An antibody against this site on the YlxP-like protein from Nitrospinota faces a mixed surface. The helices and loops set nonpolar side chains among charged and polar ones, so a binder must cover the former while leaving the latter paired or wet.

Target sequence: MKVGCCAIKLFLHGNESLKGKRKIIRAIKDRVKNKFNISISEVGDQDVHQSIHLGIAAVSGDGPYVEGLMQQVVNFIDQMHLAEMTDYQIEVLNLGKG

Starting antibody Fv: VH: QVQLVQSGAEVKKPGSSVKVSCKASGYTSGYAYYSWVRQAPGQGLEWIGGILLLYDKPNYNAKFQGRVTITVDKSTTTAYMELSSLRSEDTAVYFCARDDWGTDFFAMDVWGQGTTVTVSS VL: DIQMTQSPSSLSASVGDRVTITCKASQSIINFLAWYQQKPGKAPKFLIYAADSLESGVPDRFSGSGSGTDFTLTISSLQPEDFATYFCQQNINAPETFGQGTKLEIK

A model of the two together, with the target as the first chain:
Amino acid sequence: MKVGCCAIKLFLHGNESLKGKRKIIRAIKDRVKNKFNISISEVGDQDVHQSIHLGIAAVSGDGPYVEGLMQQVVNFIDQMHLAEMTDYQIEVLNLGKG
Amino acid sequence: QVQLVQSGAEVKKPGSSVKVSCKASGYTSGYAYYSWVRQAPGQGLEWIGGILLLYDKPNYNAKFQGRVTITVDKSTTTAYMELSSLRSEDTAVYFCARDDWGTDFFAMDVWGQGTTVTVSS
Amino acid sequence: DIQMTQSPSSLSASVGDRVTITCKASQSIINFLAWYQQKPGKAPKFLIYAADSLESGVPDRFSGSGSGTDFTLTISSLQPEDFATYFCQQNINAPETFGQGTKLEIK
Repeated sequence: MKVGCCAIKLFLHGNESLKGKRKIIRAIKDRVKNKFNISISEVGDQDVHQSIHLGIAAVSGDGPYVEGLMQQVVNFIDQMHLAEMTDYQIEVLNLGKG
Repeated sequence: QVQLVQSGAEVKKPGSSVKVSCKASGYTSGYAYYSWVRQAPGQGLEWIGGILLLYDKPNYNAKFQGRVTITVDKSTTTAYMELSSLRSEDTAVYFCARDDWGTDFFAMDVWGQGTTVTVSS
Repeated sequence: DIQMTQSPSSLSASVGDRVTITCKASQSIINFLAWYQQKPGKAPKFLIYAADSLESGVPDRFSGSGSGTDFTLTISSLQPEDFATYFCQQNINAPETFGQGTKLEIK
């Protein structure tokens, strides 16, 4: 079993509002879930108004497929222009023989 | 309270360019999004593109990609839209509108008065 | 791109009537929908956000409903100042798109 994992960091230039941050996070999560069959959650920086840390995961039997899927989600989020993407990391884990 | 004041009407020849300004006055949030929307005579509203005030990365409608440039001057809180290679079908009223992304909703809650651009020989 | 289709394109009504305007999205927009009113020669005026939430200062005879792909604007008792063109707008994805408009005329 292959597990695609992705961590994404976003920056909200000039945001001073928890409401604004929550709106942007909800928009990203809703748009991603509407287009892709993946798990997405906020995984850090909950108390930092200008920083968003997202985690994304999917499973497949095909490692190249799930890696490509993670990259597609990254590109989709970046192209929304809702926030500046400052970093992302993709990793594919092989969970042994089942 | 925010008000959006746009530059005056323009008459242009085909093949030329037009640059419309939109100055925000009054209180504005730090995370404001400015959209450009046009309306041809007797027609509906068409989104051209937009930009965040503090994140200099515009979004464009693919229909206008290559002909439109949207910029913002943070120091004067003024958005600009420049449309090049003008054709007669670009005759329209051009609106700027603000969406305050510091709120918990998306909507163009403040609109400029509109700028009439007429493209004729 | 997400297409927004309004029905009807035009509508004749009398003062006091209940009016319903529909808006259909070509794919789910959840509740990322706003409604605007436009009078001739004027900029659009913001009415409703998040499909069903009234902006401050908008009369309570206006209401919105729907989610997913099907949305409705209702004016419960039409007033003379309500004769205008109404637009829905999706704001889930760029390019943001508007319905073609519904012109509400006095009968």

Every structure and binding outcome here is computed rather than measured. Numbering runs sequentially along each chain. Antibody residues are marked heavy or light, and unmarked residues belong to the target. Each step modifies the incumbent, the best design so far, and is compared with it.

Is heavy Tyr31→Thr a favourable change for binding?

Result: No, it is predicted to be unfavourable. The tyrosine, in CDR-H1, lies against target Leu12, His13, Asn15 and Ile24 and hydrogen-bonds to the Leu82 backbone. The variant has no reliable pose, but threonine is probably too short to span these residues.

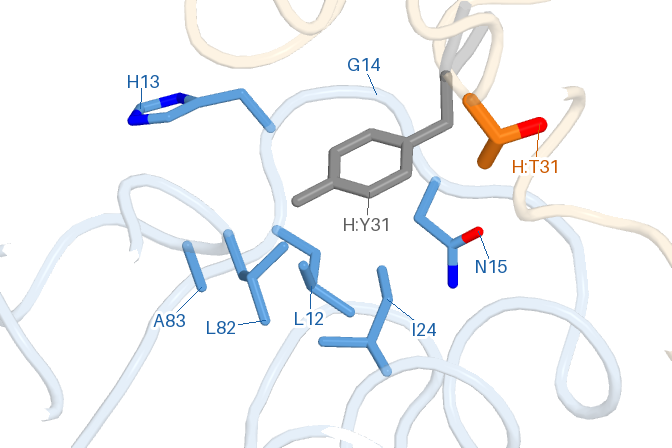
Heavy Tyr31→Thr near Leu12, Ile24 and Leu82, with the old side chain gray, the new one orange and target residues blue. Only one of the repeated predictions is pictured each time, with dashes for its possible hydrogen bonds; the text goes by what most predictions agree on, which may be fewer bonds.

Would heavy Phe105→Glu with light Ile30→Leu be worth keeping?

Result: No, predicted binding declines. Heavy Phe105, in CDR-H3, hydrogen-bonds through its backbone to Lys23, and light Ile30, in CDR-L1, touches Asp30. Neither replacement can be placed with confidence, and the old contacts do not explain the loss.

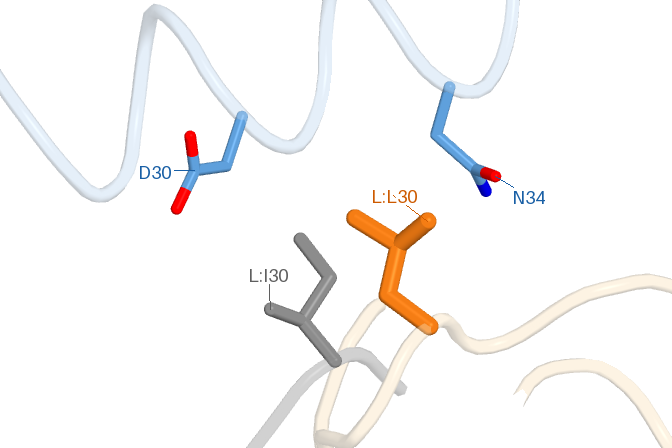
Light Ile30→Leu beside target Asp30 and Asn34.

Heavy Gly30→His, Tyr31→Gln and Trp101→Ser together: good idea or bad?

Result: Bad idea; modelled binding drops sharply. The glycine only grazes His13 and Gly14, but the tryptophan covers Lys23, Ile24 and Leu82, sharing the last two with the tyrosine. Exchanging both rings for smaller polar groups plausibly uncovers this patch, although the new arrangement is uncertain.

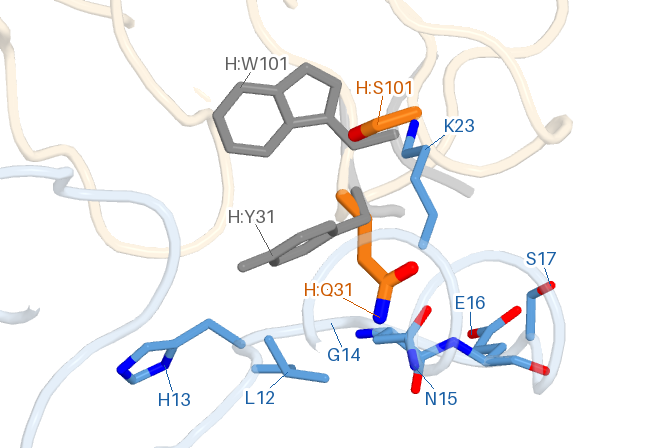
Heavy Tyr31→Gln and Trp101→Ser, laid onto the incumbent's pose near His13, Asn15 and Lys23.

Keep or cut heavy Gly30→Lys, Tyr55→Leu and Gly102→Ala?

Result: Cut; computed binding worsens greatly. Heavy Gly30 makes little contact, heavy Tyr55 in CDR-H2 rests on His13, Ala83 and Glu84, and the heavy Gly102 backbone bonds to Ser17. Lost ring packing or altered loop shape could be responsible, but no dependable structure distinguishes them.

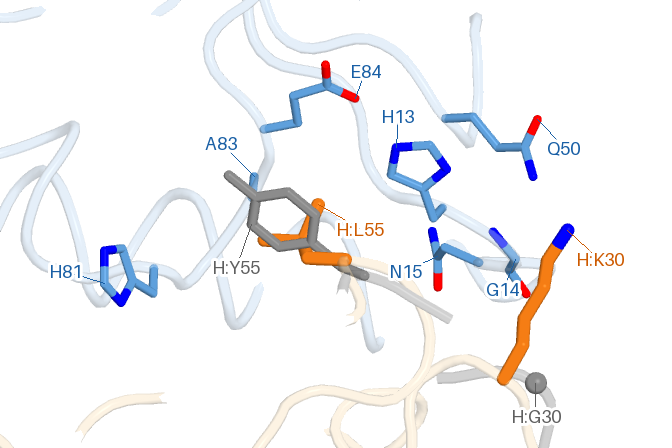
Heavy Tyr55→Leu and Gly30→Lys, overlaid on the incumbent's pose near His13, Gly14 and Glu84.

Does light Phe32→Arg favour binding?

Result: No, the prediction is unfavourable. This CDR-L1 ring sits against Ala27 on a target helix. Where the arginine settles is unclear, but a flexible, charged chain is probably a poorer cover for alanine's methyl group.

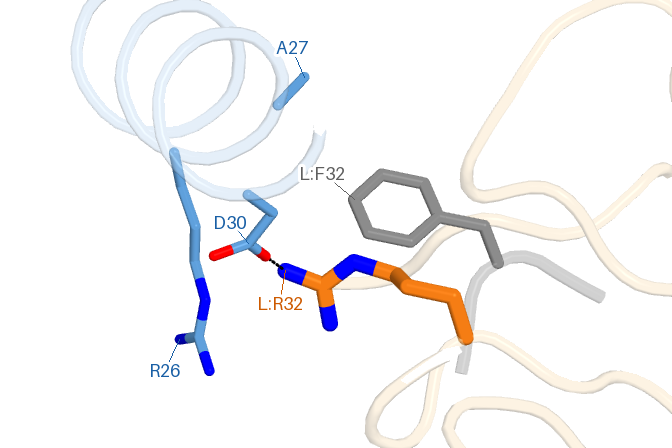
Light Phe32→Arg with target Arg26, Ala27 and Asp30.

If heavy Phe106→Ile were adopted, would it be worth keeping?

Result: No, predicted binding declines steeply. The phenylalanine lies across Lys23 and Ala27. Isoleucine's contacts are unresolved, but since it is also nonpolar, the loss suggests that reach and shape matter here.

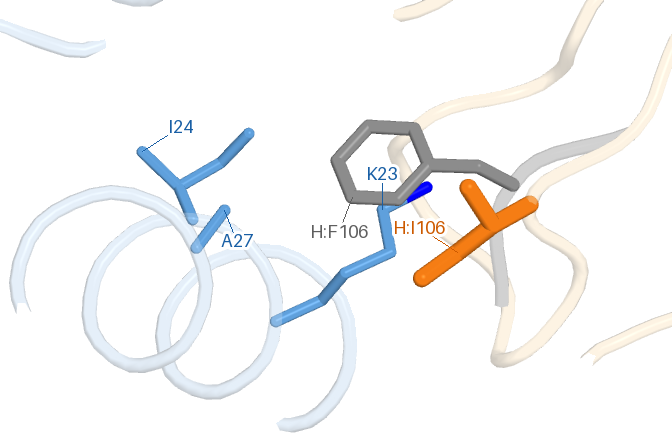
Heavy Phe106→Ile, laid onto the incumbent's pose beside Lys23, Ile24 and Ala27.

Is combining heavy Lys57→Thr, Asn59→Thr and Phe106→Gln a good idea?

Result: Bad idea; expected affinity falls a long way. The first two positions, in CDR-H2, touch His81, and the third supplies the ring over Lys23 and Ala27. Losing that ring would fit the previous step, but with simultaneous substitutions and no trustworthy pose, none can be singled out.

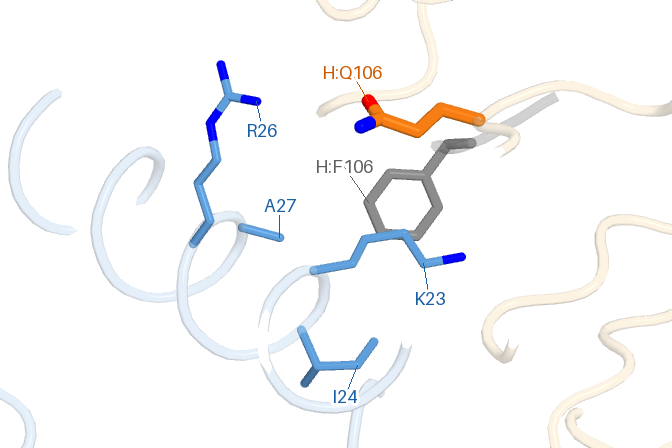
Heavy Phe106→Gln, overlaid on the incumbent's pose near Lys23 and Ala27.

What is the call on light Phe32→His with light Ile92→Glu: keep or cut?

Result: Cut; modelled binding worsens. The phenylalanine covers Ala27, while the isoleucine, in CDR-L3, leans on Arg31 and bonds to it through the backbone. Both replacements are more polar and may weaken this packing, though their placement is uncertain.

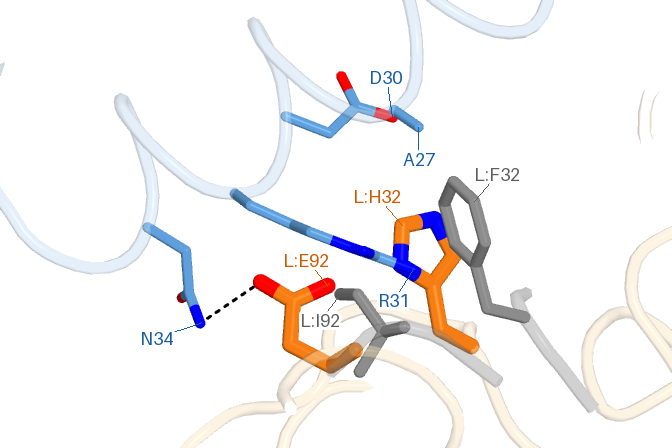
Light Ile92→Glu and Phe32→His near target Ala27, Asp30 and Arg31.

Is light Ile92→Glu favourable on its own?

Result: No, it is computed to be unfavourable. A salt bridge to Arg31 might seem available, but no reliable pose supports one. Glutamate may sacrifice packing along the arginine while bringing negative charge near Asp30.

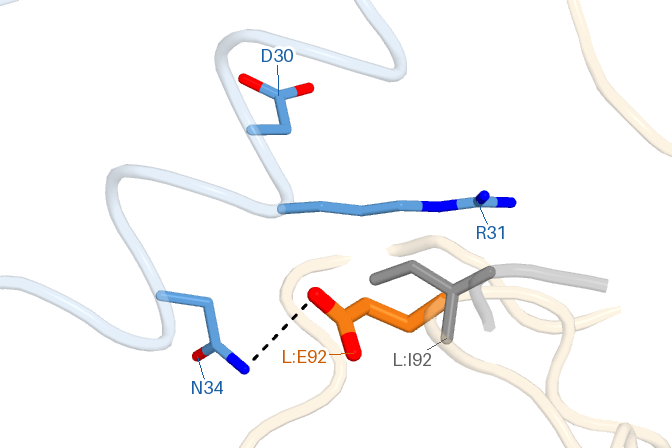
Light Ile92→Glu beside target Asp30, Arg31 and Asn34.

Would heavy Tyr31→Phe be worth adopting?

Result: No, predicted binding declines. Phenylalanine retains the ring but lacks the hydroxyl that bonds to the Leu82 backbone. Its own contacts are unsettled, yet the comparison suggests that the hydroxyl contributes.

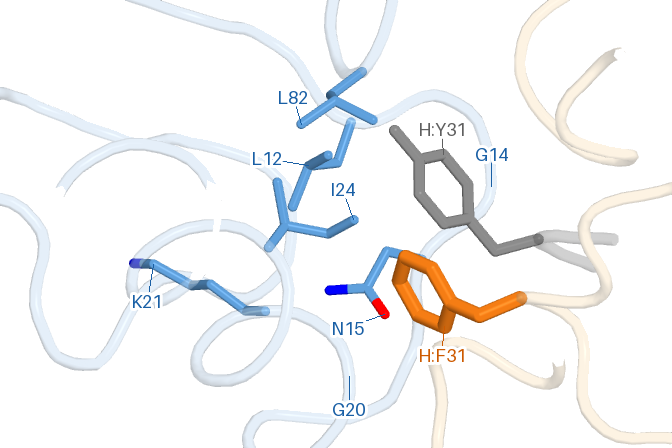
Heavy Tyr31→Phe among target Leu12, Asn15, Ile24 and Leu82.

Heavy Trp101→Leu, heavy Phe106→Tyr and light Ile92→Leu: good idea or bad?

Result: Bad idea; computed binding drops. The original side chains together cover Lys23, Ile24, Ala27, Arg31 and Leu82. Reshaping all three may spoil the fit, but the variant cannot be positioned reliably and the cause stays open.

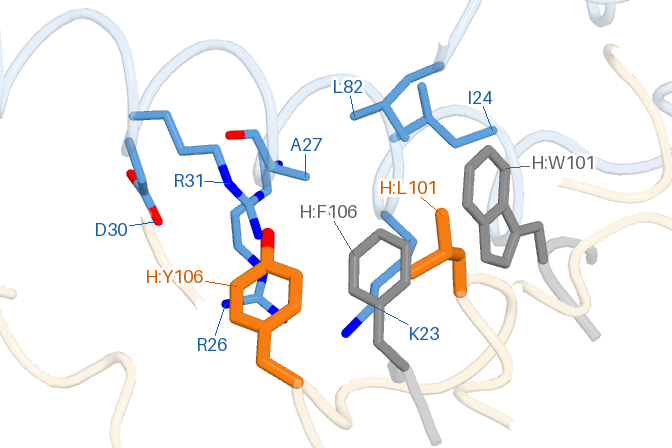
Heavy Trp101→Leu and Phe106→Tyr near target Lys23, Ile24, Ala27 and Leu82.

Should heavy Tyr55→Met with heavy Phe105→Tyr be kept or cut?

Result: Cut; predicted binding worsens, and the starting design remains the incumbent. Methionine removes the ring against His13, Ala83 and Glu84, whereas the new tyrosine could in principle retain the backbone bond to Lys23. Lost packing is plausible, but without a firm pose or separate tests either substitution could be responsible.

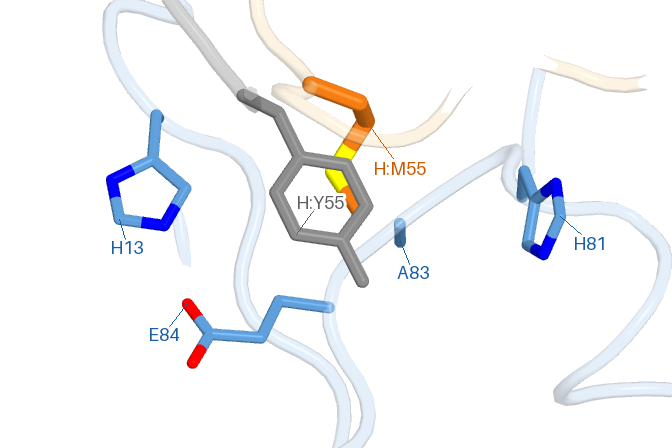
Heavy Tyr55→Met with target His13, Ala83 and Glu84.

Is heavy Trp101→Leu with heavy Gly102→Ser a favourable change?

Result: Yes, it is predicted to be favourable, and both enter the incumbent. Leucine keeps the backbone bond to Lys23 but gives up tryptophan's packing on Lys23, Ile24 and Leu82. Serine keeps the backbone bond to Ser17 and adds one between its backbone and that of Gly20. Being less flexible than glycine, it may steady CDR-H3, though neither substitution is tested alone.

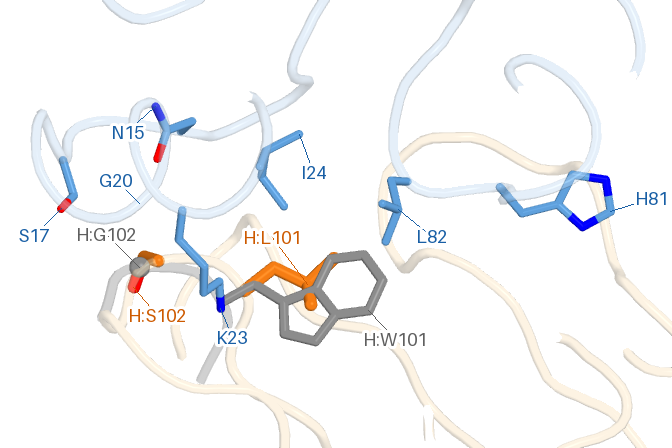
Heavy Trp101→Leu and Gly102→Ser near target Ser17, Gly20 and Lys23.

If heavy Tyr55→Asp were adopted, would it be worth keeping?

Result: No, modelled binding declines severely. In the starting design, the ring meets His13, Ala83 and Glu84. Aspartate yields no dependable pose, but it probably loses that packing and may also be repelled by Glu84.

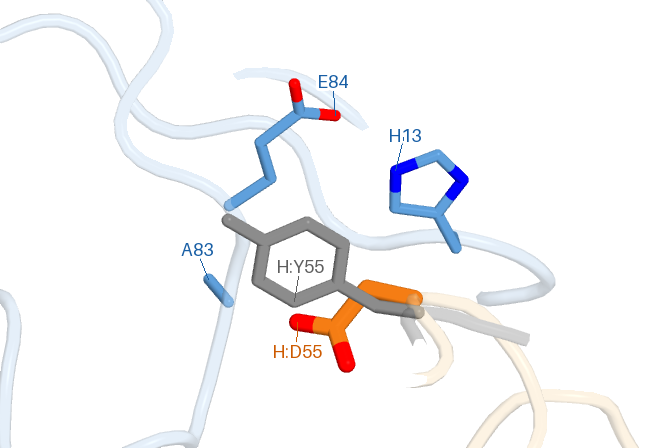
Heavy Tyr55→Asp, laid onto the incumbent's pose beside His13, Ala83 and Glu84.

Light Phe32→Tyr: good idea or bad?

Result: Good idea; predicted affinity rises greatly, and this variant becomes the incumbent. Just before this step, the phenylalanine touches Ala27, Asp30 and Arg31. Tyrosine stays against the first two and adds a hydrogen bond to Asp30, so the likely benefit is a polar partner gained without surrendering the ring. Elsewhere, heavy Leu52 comes to rest on Leu82, while light Ser28 and light Ile30 lose contact with Asn34.

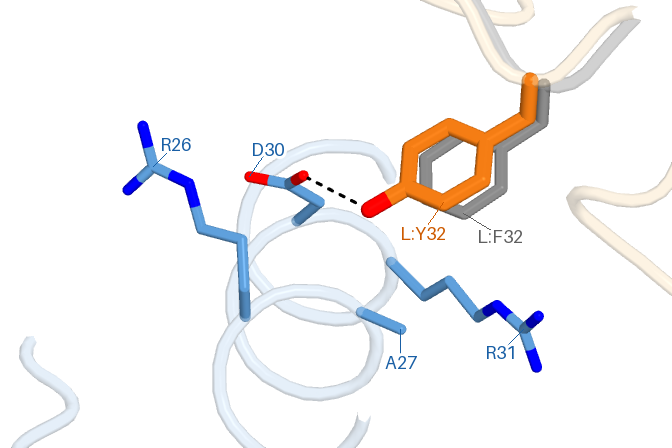
Light Phe32→Tyr beside target Ala27, Asp30 and Arg31.

Keep or cut heavy Lys57→Arg, heavy Leu101→Trp and light Ile92→Phe?

Result: Keep; computed binding improves, and all three are carried forward. Arginine still lies against His81, losing lysine's backbone bond to it but reaching Asp78 with a salt bridge and a hydrogen bond to that residue's backbone. The restored tryptophan covers Ile24 and Leu82 while keeping the backbone bond to Lys23. Phenylalanine retains the backbone bond to Arg31 and extends the packing to Asp30 and Asn34.

Nearby, heavy Tyr31 gains contact with His13 and heavy Phe106 with Leu82, while heavy Tyr55 leaves Ala83 and light Asn91 loses its bond to Arg31. Charge pairing and broader packing may both help, but their shares cannot be separated.

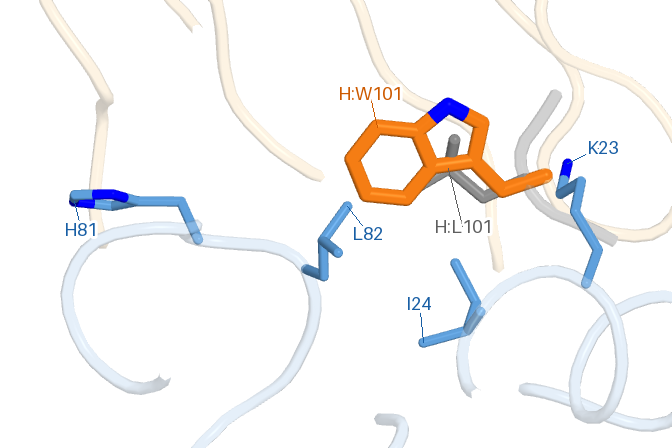
Heavy Leu101→Trp with target Lys23, Ile24, His81 and Leu82.

The best design overall differs from the start by heavy Lys57→Arg, heavy Gly102→Ser, light Phe32→Tyr and light Ile92→Phe. It is predicted to bind far better than the start, and its interface is modelled with confidence.

Final sequence: VH: QVQLVQSGAEVKKPGSSVKVSCKASGYTSGYAYYSWVRQAPGQGLEWIGGILLLYDRPNYNAKFQGRVTITVDKSTTTAYMELSSLRSEDTAVYFCARDDWSTDFFAMDVWGQGTTVTVSS VL: DIQMTQSPSSLSASVGDRVTITCKASQSIINYLAWYQQKPGKAPKFLIYAADSLESGVPDRFSGSGSGTDFTLTISSLQPEDFATYFCQQNFNAPETFGQGTKLEIK

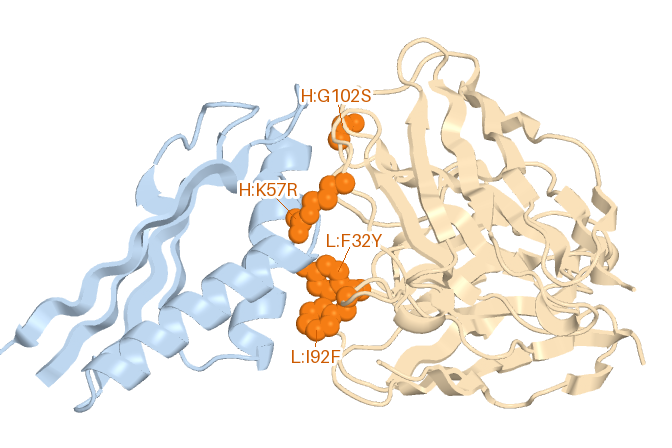
The whole final complex, with the target pale blue, the binder pale orange and side chains that differ from the start as orange spheres.

Against this target, the predictions favour aromatic rings, with hydroxyls where a polar partner is within reach. Single substitutions support tyrosine at heavy 31 for the Leu82 backbone, tyrosine at light 32 for Ala27 and Asp30, tyrosine at heavy 55 against His13 and Glu84, and phenylalanine at heavy 106 over Lys23 and Ala27. Arginine at heavy 57, tryptophan at heavy 101, serine at heavy 102 and phenylalanine at light 92 are favoured in combination, with their individual worth untested. The CDR-H3 backbone also carries the modelled interface through its bonds to Lys23 and Ser17.

The predictions argue against replacing the rings at heavy 31, 55 and 106 or light 32 with smaller or charged side chains, removing the hydroxyl at heavy 31, and placing an acid at heavy 55 or light 92, close to the target's own Glu84 and Asp30.